A tyrosine sits on a strand next to a helix, offering an aromatic ring at a site that otherwise mixes greasy and charged side chains. That site belongs to our target, a BMC domain-containing protein from Chloroflexota, possibly shown here as just one domain. Our binder is a nanobody. Every structure and binding outcome we discuss comes from computation, and none is measured.

The target sequence: MKGEQIMARTVGIIESRSLVDLMEATDRASKSADVRFVRYERIGEGRVATVMEGDIANLQIALEAARNGHHENGISTRLLTNVDPGLLGVFGLPGGKPWRW

The starting nanobody, numbered sequentially along its chain: EVQLVESGGGLVQAGGFLRLSCELRGSTLSTSIMAWFRQAPGKEREFVAGMSRLGHAVEFVKGRFTISRDNAKSTVYLQMSSLKPEDTAIYFCARLVSRYGGDSLDDYAYWGRGTQVTVSS

Folding the sequences together gives this model.
Amino acid sequence: MKGEQIMARTVGIIESRSLVDLMEATDRASKSADVRFVRYERIGEGRVATVMEGDIANLQIALEAARNGHHENGISTRLLTNVDPGLLGVFGLPGGKPWRW
Amino acid sequence: EVQLVESGGGLVQAGGFLRLSCELRGSTLSTSIMAWFRQAPGKEREFVAGMSRLGHAVEFVKGRFTISRDNAKSTVYLQMSSLKPEDTAIYFCARLVSRYGGDSLDDYAYWGRGTQVTVSS
């Protein structure tokens, strides 16, 4: 233990088959609530995703905004609660491997 | 009319670096989604890096390339480092314009003429 309690993290995921649609949805999400953009990720088979972090309530608002475009072409979202500290590095979050490049 | 002018390509040794520039004319850079693509001989054009309207960047070369912009100069950059022979390609700047319909970025982009990058071993 690092001398302080490691808090469980909540992560929001926005997925799309279109990078442009993903970027638009991510910008809507970022403007809608106090959430932090972590990164875009290629997830295979032509799909792309955005990783975001924040409080559960803020992420729910942000992910709804991401889905709530006038044309929701393949936007899907997921909310991951209680992310295992060992998995934080996979998402580029603090408490895992260094995030910064 | 929207115009994209790339520059900065050339011949460079493996392990080297290069900075590509793309000037956007006829549209506002700060409200544009900008991207770099590349096409190696005999291959399909592939996405390299992009930047959202809010300035959120993405790159698919695992930290070797960095996209940035200077709104005052209406210019987007691709800083390329740790270059490898497999990075040899024509690099195209693109302004992505559509968010309706279409599954391909080629259907909804303004393209520059491209700039050649050649990485020798």

At the start, the binder's CDR2 loop lies across the target's helix and strand. Binder S52 and L54 hydrogen-bond to target D27, binder R53 pairs with target E24, and binder H56 and V58 rest on that tyrosine, Y40. From CDR1, I33 touches target E24, while CDR3 reaches target V20 and H71. All mutations are in the binder, and each mutant is built from, and compared with, the best design so far.

## Mutant 1

We score V58->F with G101->S, and the predicted verdict is a large gain. In CDR2, valine reaches only target Y40. Phenylalanine spreads over target L22, M23 and T26 on the helix, and F37 and Y40 on the strand. Nearby, binder F47 gains contact with Y40, while binder H56 leaves it and hydrogen-bonds to target S30.

Position 101, in CDR3, has no lasting contact either way. The likely explanation is that the ring fills a hydrophobic hollow, although the mutations are not separated here. We carry both forward.

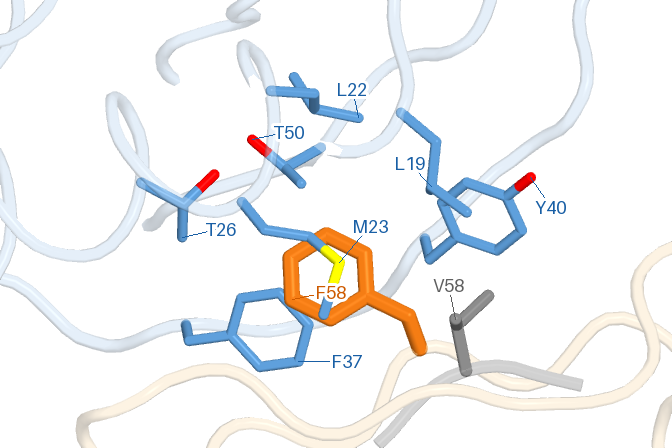
V58->F among target L22, M23, T26, F37 and Y40, with the old side chain gray, the new one orange and target residues blue. Throughout, dashed lines are the polar contacts of just the one model drawn; the discussion ignores those that don't recur across predictions.

## Mutant 2

E59->P with Y100->F appears to impair predicted binding. Position 59, in CDR2, only grazes target Y40 as either residue. In CDR3, tyrosine lies against target H71, and phenylalanine loses that hold. Binder H56 gains a hydrogen bond to target D27, and binder K62 a salt bridge to target E41, without making up the difference. The missing hydroxyl may matter, or proline may constrain the backbone awkwardly. We keep neither.

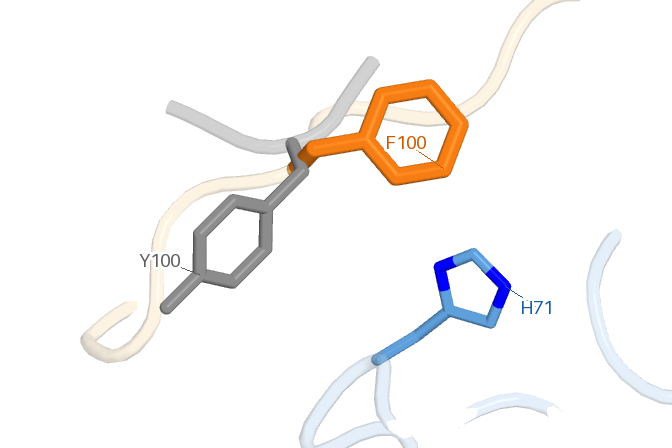
Y100->F with target H71.

## Mutant 3

L96->E with S98->T: a much worse binder, by prediction. Both positions are in CDR3. Glutamate still touches target V20, but puts a charge against a hydrophobic side chain, near acidic D21 and E24. Threonine loses the faint contacts serine has in that area. The binder shifts, giving up the hydrogen bonds from its L54 to target D27 and from its H56 to target S30. The misplaced charge is a plausible cause, and we discard the pair.

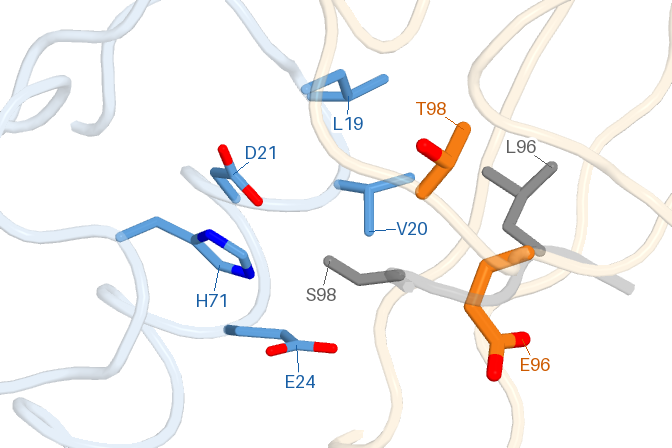
S98->T and L96->E with target V20, D21, E24 and H71.

## Mutant 4

When F58->I and L105->R are modeled, the complex is strongly destabilized. Isoleucine retains only target Y40 from the hollow, and the neighboring contacts gained by binder F47 and H56 disappear. In CDR3, leucine 105 lies on target D21 and H71; arginine instead forms a salt bridge with D21 and a hydrogen bond to target S18. Those look attractive, but apparently cannot pay for the missing ring. Neither mutation stays.

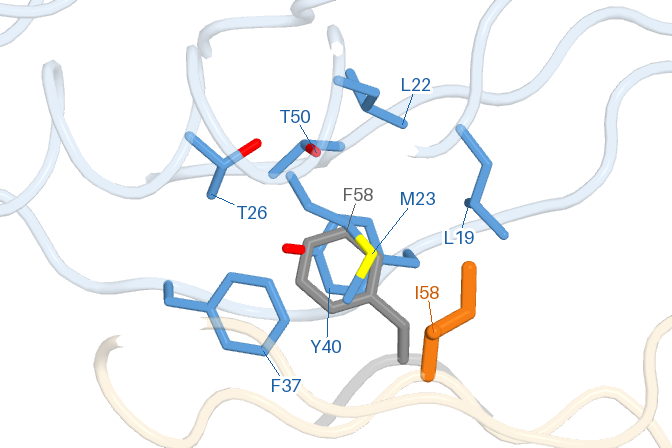
F58->I with target L22, M23, T26, F37 and Y40.

## Mutant 5

Next we score L54->N with L96->F, and the computed verdict is a large loss. Asparagine keeps leucine's contacts with target D27 and K31, including the backbone hydrogen bond, and phenylalanine still meets target V20. Elsewhere, binder S52 loses target M23 and binder Y100 loses target H71. The contacts at the mutated positions do not explain the drop, and we set both mutations aside.

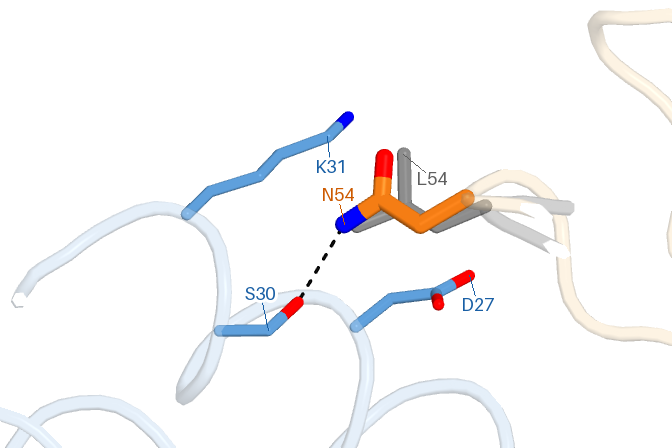
L54->N with target D27, S30 and K31.

## Mutant 6

E59->Q with L105->G appears to improve predicted binding. Glutamine, like glutamate, merely brushes target Y40. Glycine gives up leucine's contacts with target D21 and H71. Meanwhile, binder V61 settles against target R39, and binder Y100 moves from target H71 to H70.

Removing a negative charge may help against a site with several acidic residues, or glycine may let CDR3 sit more comfortably. We cannot tell which. This becomes the best design so far, with both mutations carried forward.

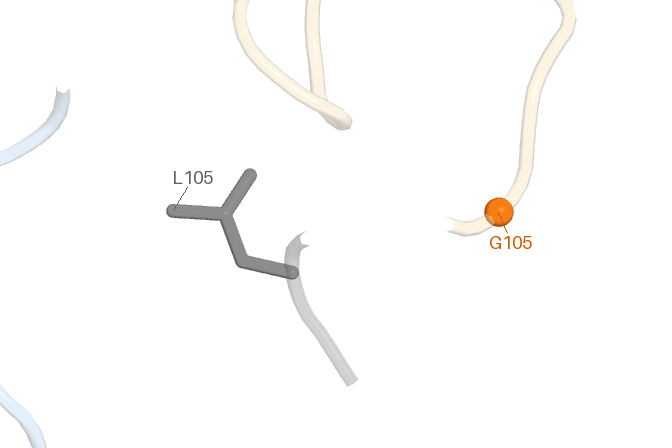
L105->G, with the old binder laid onto the new pose and no target residue close enough to draw.

## Mutant 7

I33->D with L54->N: a far weaker binder in the prediction. Before the change, binder I33 rests on target M23 and E24, and binder L54 on target D27 and K31. Afterward, the nanobody cannot be placed reliably, so there are no new contacts to read. Aspartate would remove hydrophobic cover from M23 and bring a like charge toward E24, which may contribute. We keep neither.

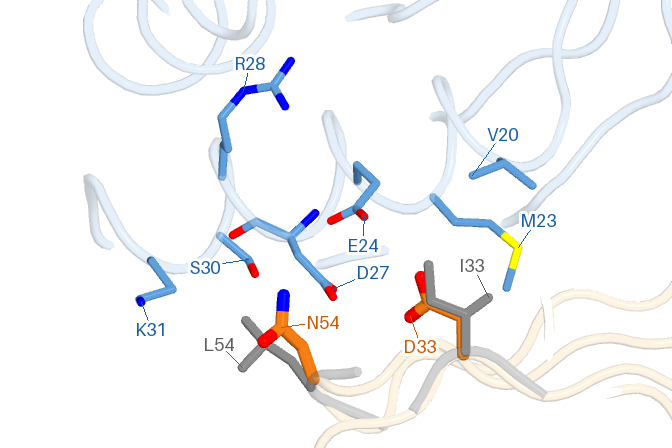
I33->D and L54->N laid onto the earlier design's pose, with target M23, E24, D27 and K31.

## Mutant 8

When F58->V and Y100->R are modeled, the complex becomes much less stable. Valine reaches target M23 and Y40 but abandons L22, T26 and F37. Arginine finds no steady partner to replace tyrosine's contact with target H70. The binder slides, and its F47, H56 and V61 each lose a contact. This fits the idea that the ring at 58 anchors its neighbors, though arginine may share the blame. Both are dropped.

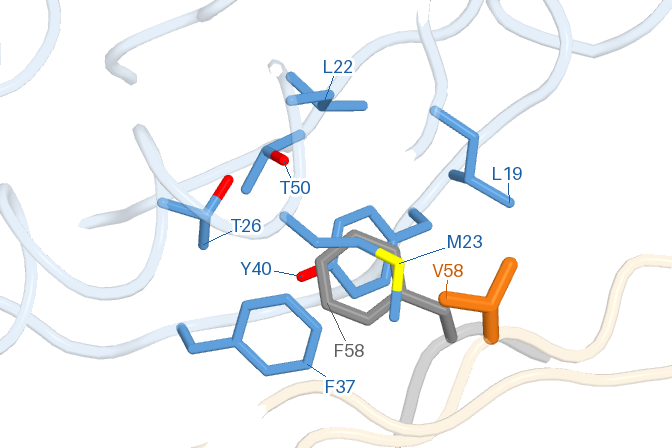
F58->V with target L22, M23, T26, F37 and Y40.

## Mutant 9

For F58->A with Y100->H, the predicted verdict is a heavy loss. No dependable binding arrangement emerges, so we cannot say whether histidine inherits tyrosine's contact with target H70. Alanine's lone methyl group would leave the hollow between helix and strand largely empty, which seems the likelier problem. The best design so far is unchanged.

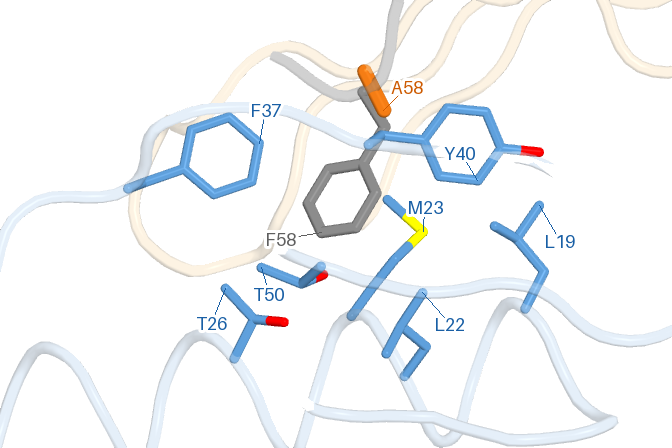
F58->A laid onto the earlier design's pose, with target L22, M23, T26, F37 and Y40.

## Mutant 10

I33->E with G50->H appears to impair predicted binding severely. Isoleucine covers target M23 and E24, and glycine 50, in CDR2, just skims M23. The mutant's position on the target is uncertain. We can infer two possible problems: another acid facing E24, and a bulky ring where there may be little room. We discard both.

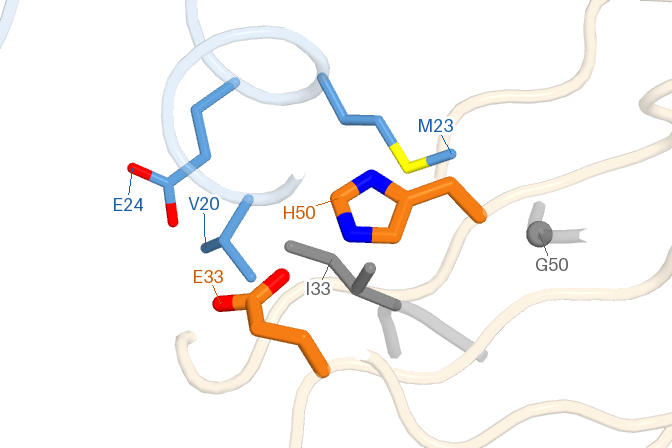
I33->E and G50->H with target V20, M23 and E24.

## Mutant 11

H56->S with F58->Y: a much poorer binder, as computed. Histidine hydrogen-bonds to target S30 and leans on target F37, right beside the hollow that phenylalanine fills. The mutant has no trustworthy pose. Serine may be too short to do histidine's jobs, or tyrosine's hydroxyl may fit badly; this pair alone cannot decide. Neither is kept.

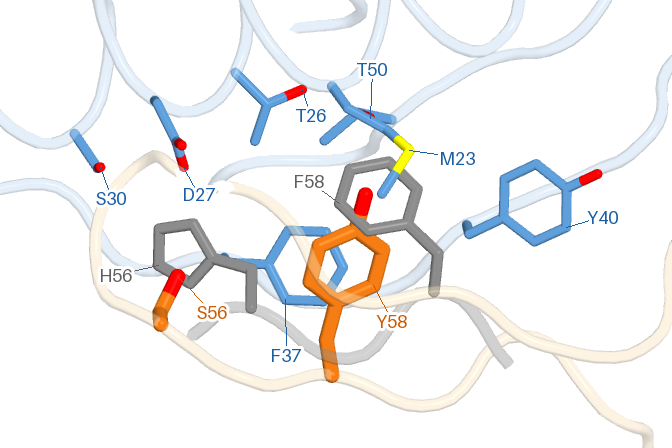
F58->Y and H56->S laid onto the earlier design's pose, with target M23, S30, F37 and Y40.

## Mutant 12

When F58->W and L96->V are modeled, the complex is greatly destabilized. Again the binder's placement is unresolved. Tryptophan may be too large for the space phenylalanine occupies between target M23 and Y40, while valine may fall short of leucine's reach to target V20. We leave both behind.

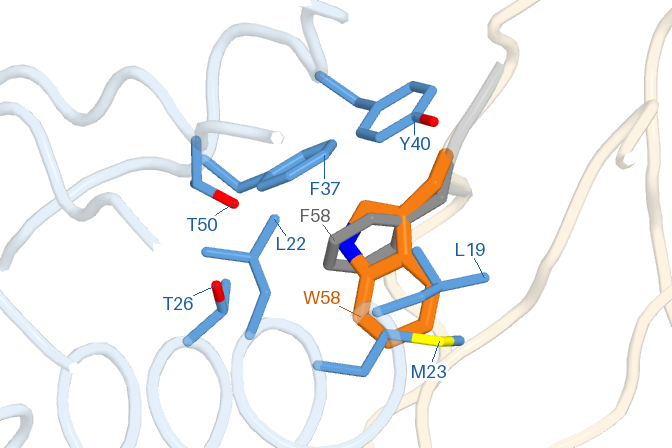
F58->W laid onto the earlier design's pose, with target L22, M23, T26, F37 and Y40.

## Mutant 13

We score S98->N with Y100->S, and the predicted verdict is roughly neutral. Where serine 98 only grazes the target, asparagine makes a hydrogen bond to target E24. Serine at 100 gives up target H70, and binder D107 no longer sits close to the like charge of target D21. Either these effects cancel or each is small. We stay with the best design so far.

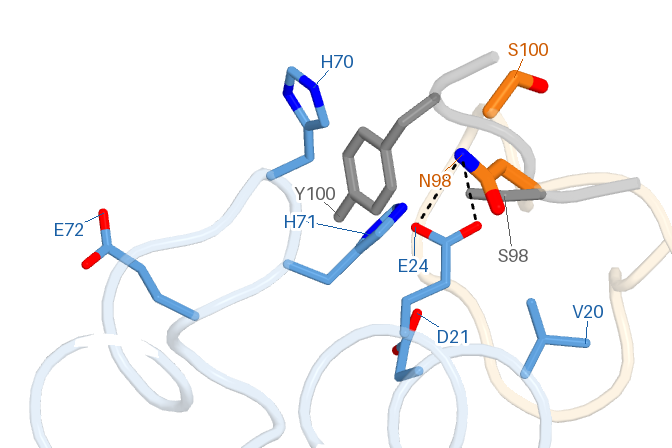
S98->N and Y100->S with target D21, E24 and H70.

## Mutant 14

G50->A with M51->A appears to weaken predicted binding sharply. Both CDR2 residues start out scarcely touching target M23. Alanine 50 now presses against it, while alanine 51 remains marginal. Binder V61 loses target R39, although binder D107 moves clear of target D21. The contacts explain little; perhaps the added methyl crowds M23, or methionine 51 supports the loop from within. We keep neither.

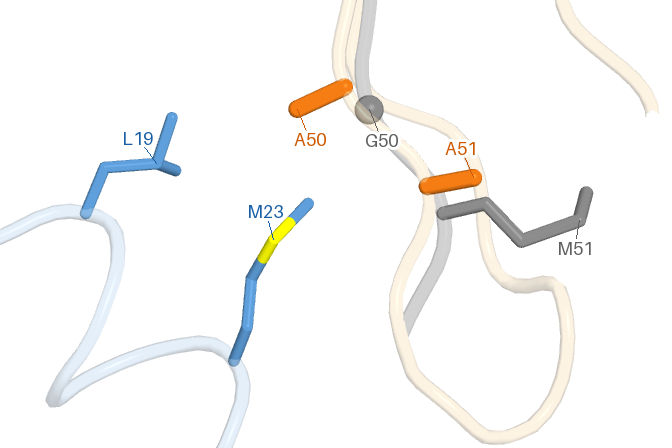
G50->A and M51->A with target L19 and M23.

## Mutant 15

G50->S with L54->F: a much weaker binder, according to the model. No convincing pose is found. Serine adds a side chain where glycine skims target M23, and phenylalanine puts a rigid ring where leucine fits against target D27 and K31. Crowding at either spot is plausible, and both mutations are dropped.

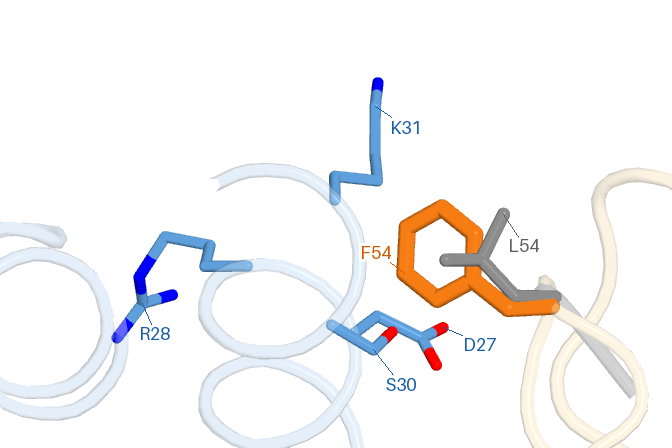
L54->F laid onto the earlier design's pose, with target D27, S30 and K31.

## Mutant 16

When F58->Y and Y100->S are modeled, the complex is essentially unaffected. Tyrosine 58 holds target M23, F37 and Y40, trading L22 and T26 for T50. Serine 100 again lets go of target H70. So the hollow seems to accept tyrosine, which points toward H56->S as the trouble in mutant 11. The ring at 100 also looks dispensable in this design. With no gain, we adopt neither.

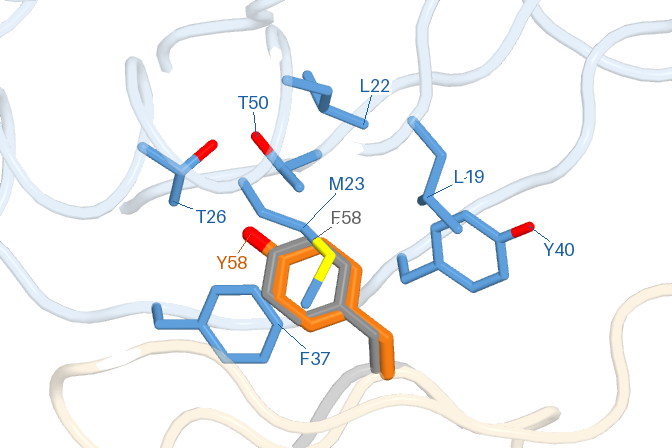
F58->Y with target L22, M23, T26, F37, Y40 and T50.

## Mutant 17

For L54->S with A57->S, the computed verdict is a large loss. Serine 54 hydrogen-bonds to target D27, but leucine's backbone bond and its packing against D27 and K31 are gone. Position 57, also in CDR2, hardly touches target F37 in either form. Binder D107 moves away from target D21, to no evident benefit. Losing leucine's fit along the helix is the likelier cause, and we keep neither.

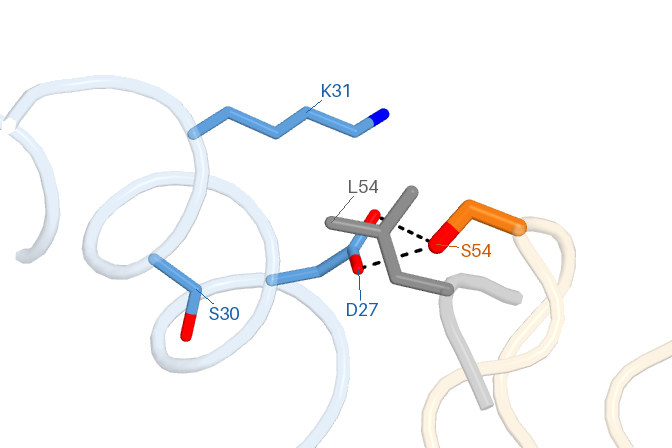
L54->S with target D27, S30 and K31.

## What this target wants

The best design overall is mutant 6, carrying V58->F, E59->Q, G101->S and L105->G. It is predicted to bind far better than the start, with a confidently modeled interface.

Its sequence: EVQLVESGGGLVQAGGFLRLSCELRGSTLSTSIMAWFRQAPGKEREFVAGMSRLGHAFQFVKGRFTISRDNAKSTVYLQMSSLKPEDTAIYFCARLVSRYSGDSGDDYAYWGRGTQVTVSS

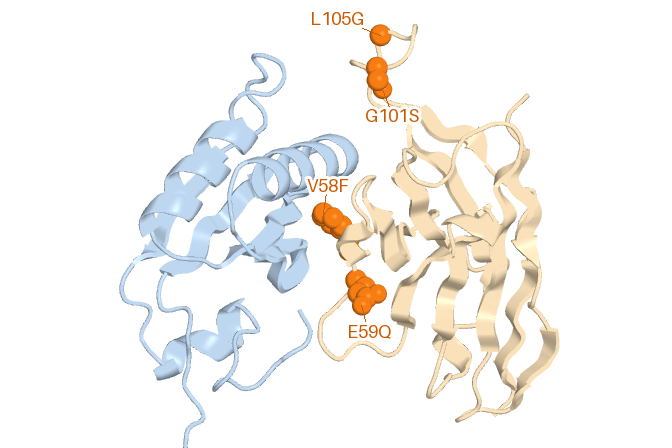
The whole final complex, target pale blue and binder pale orange, with side chains that differ from the start as orange spheres.

The predictions favor an interface built around CDR2. Above all, they favor phenylalanine at binder position 58, filling the hollow lined by target L22, M23, T26, F37 and Y40, with tyrosine tolerated. Around it, they favor binder H56 against target S30 and F37, binder L54 against target D27 and K31, and glycine at 50 beside target M23. Binder I33 and L96 supply aliphatic cover for target M23 and V20.

The modeled complex also keeps polar partners for the target's acids: binder S52 for D27, R53 for E24 and R99 for D21. Framework residues F47, F60 and V61 add packing. None of these six is tested by mutation. Binder positions 98 and 100 look more forgiving, and glutamine at 59 with glycine at 105 is favored as a pair.

The predictions disfavor small or branched residues and tryptophan at 58, acids at 33 or 96, added bulk at 50, and asparagine, serine or phenylalanine at 54. Since every mutant changes two positions, these are inferences from paired results. Taken together, they favor filling the hydrophobic hollow and preserving the fit around it over adding a salt bridge or hydrogen bond at the edge.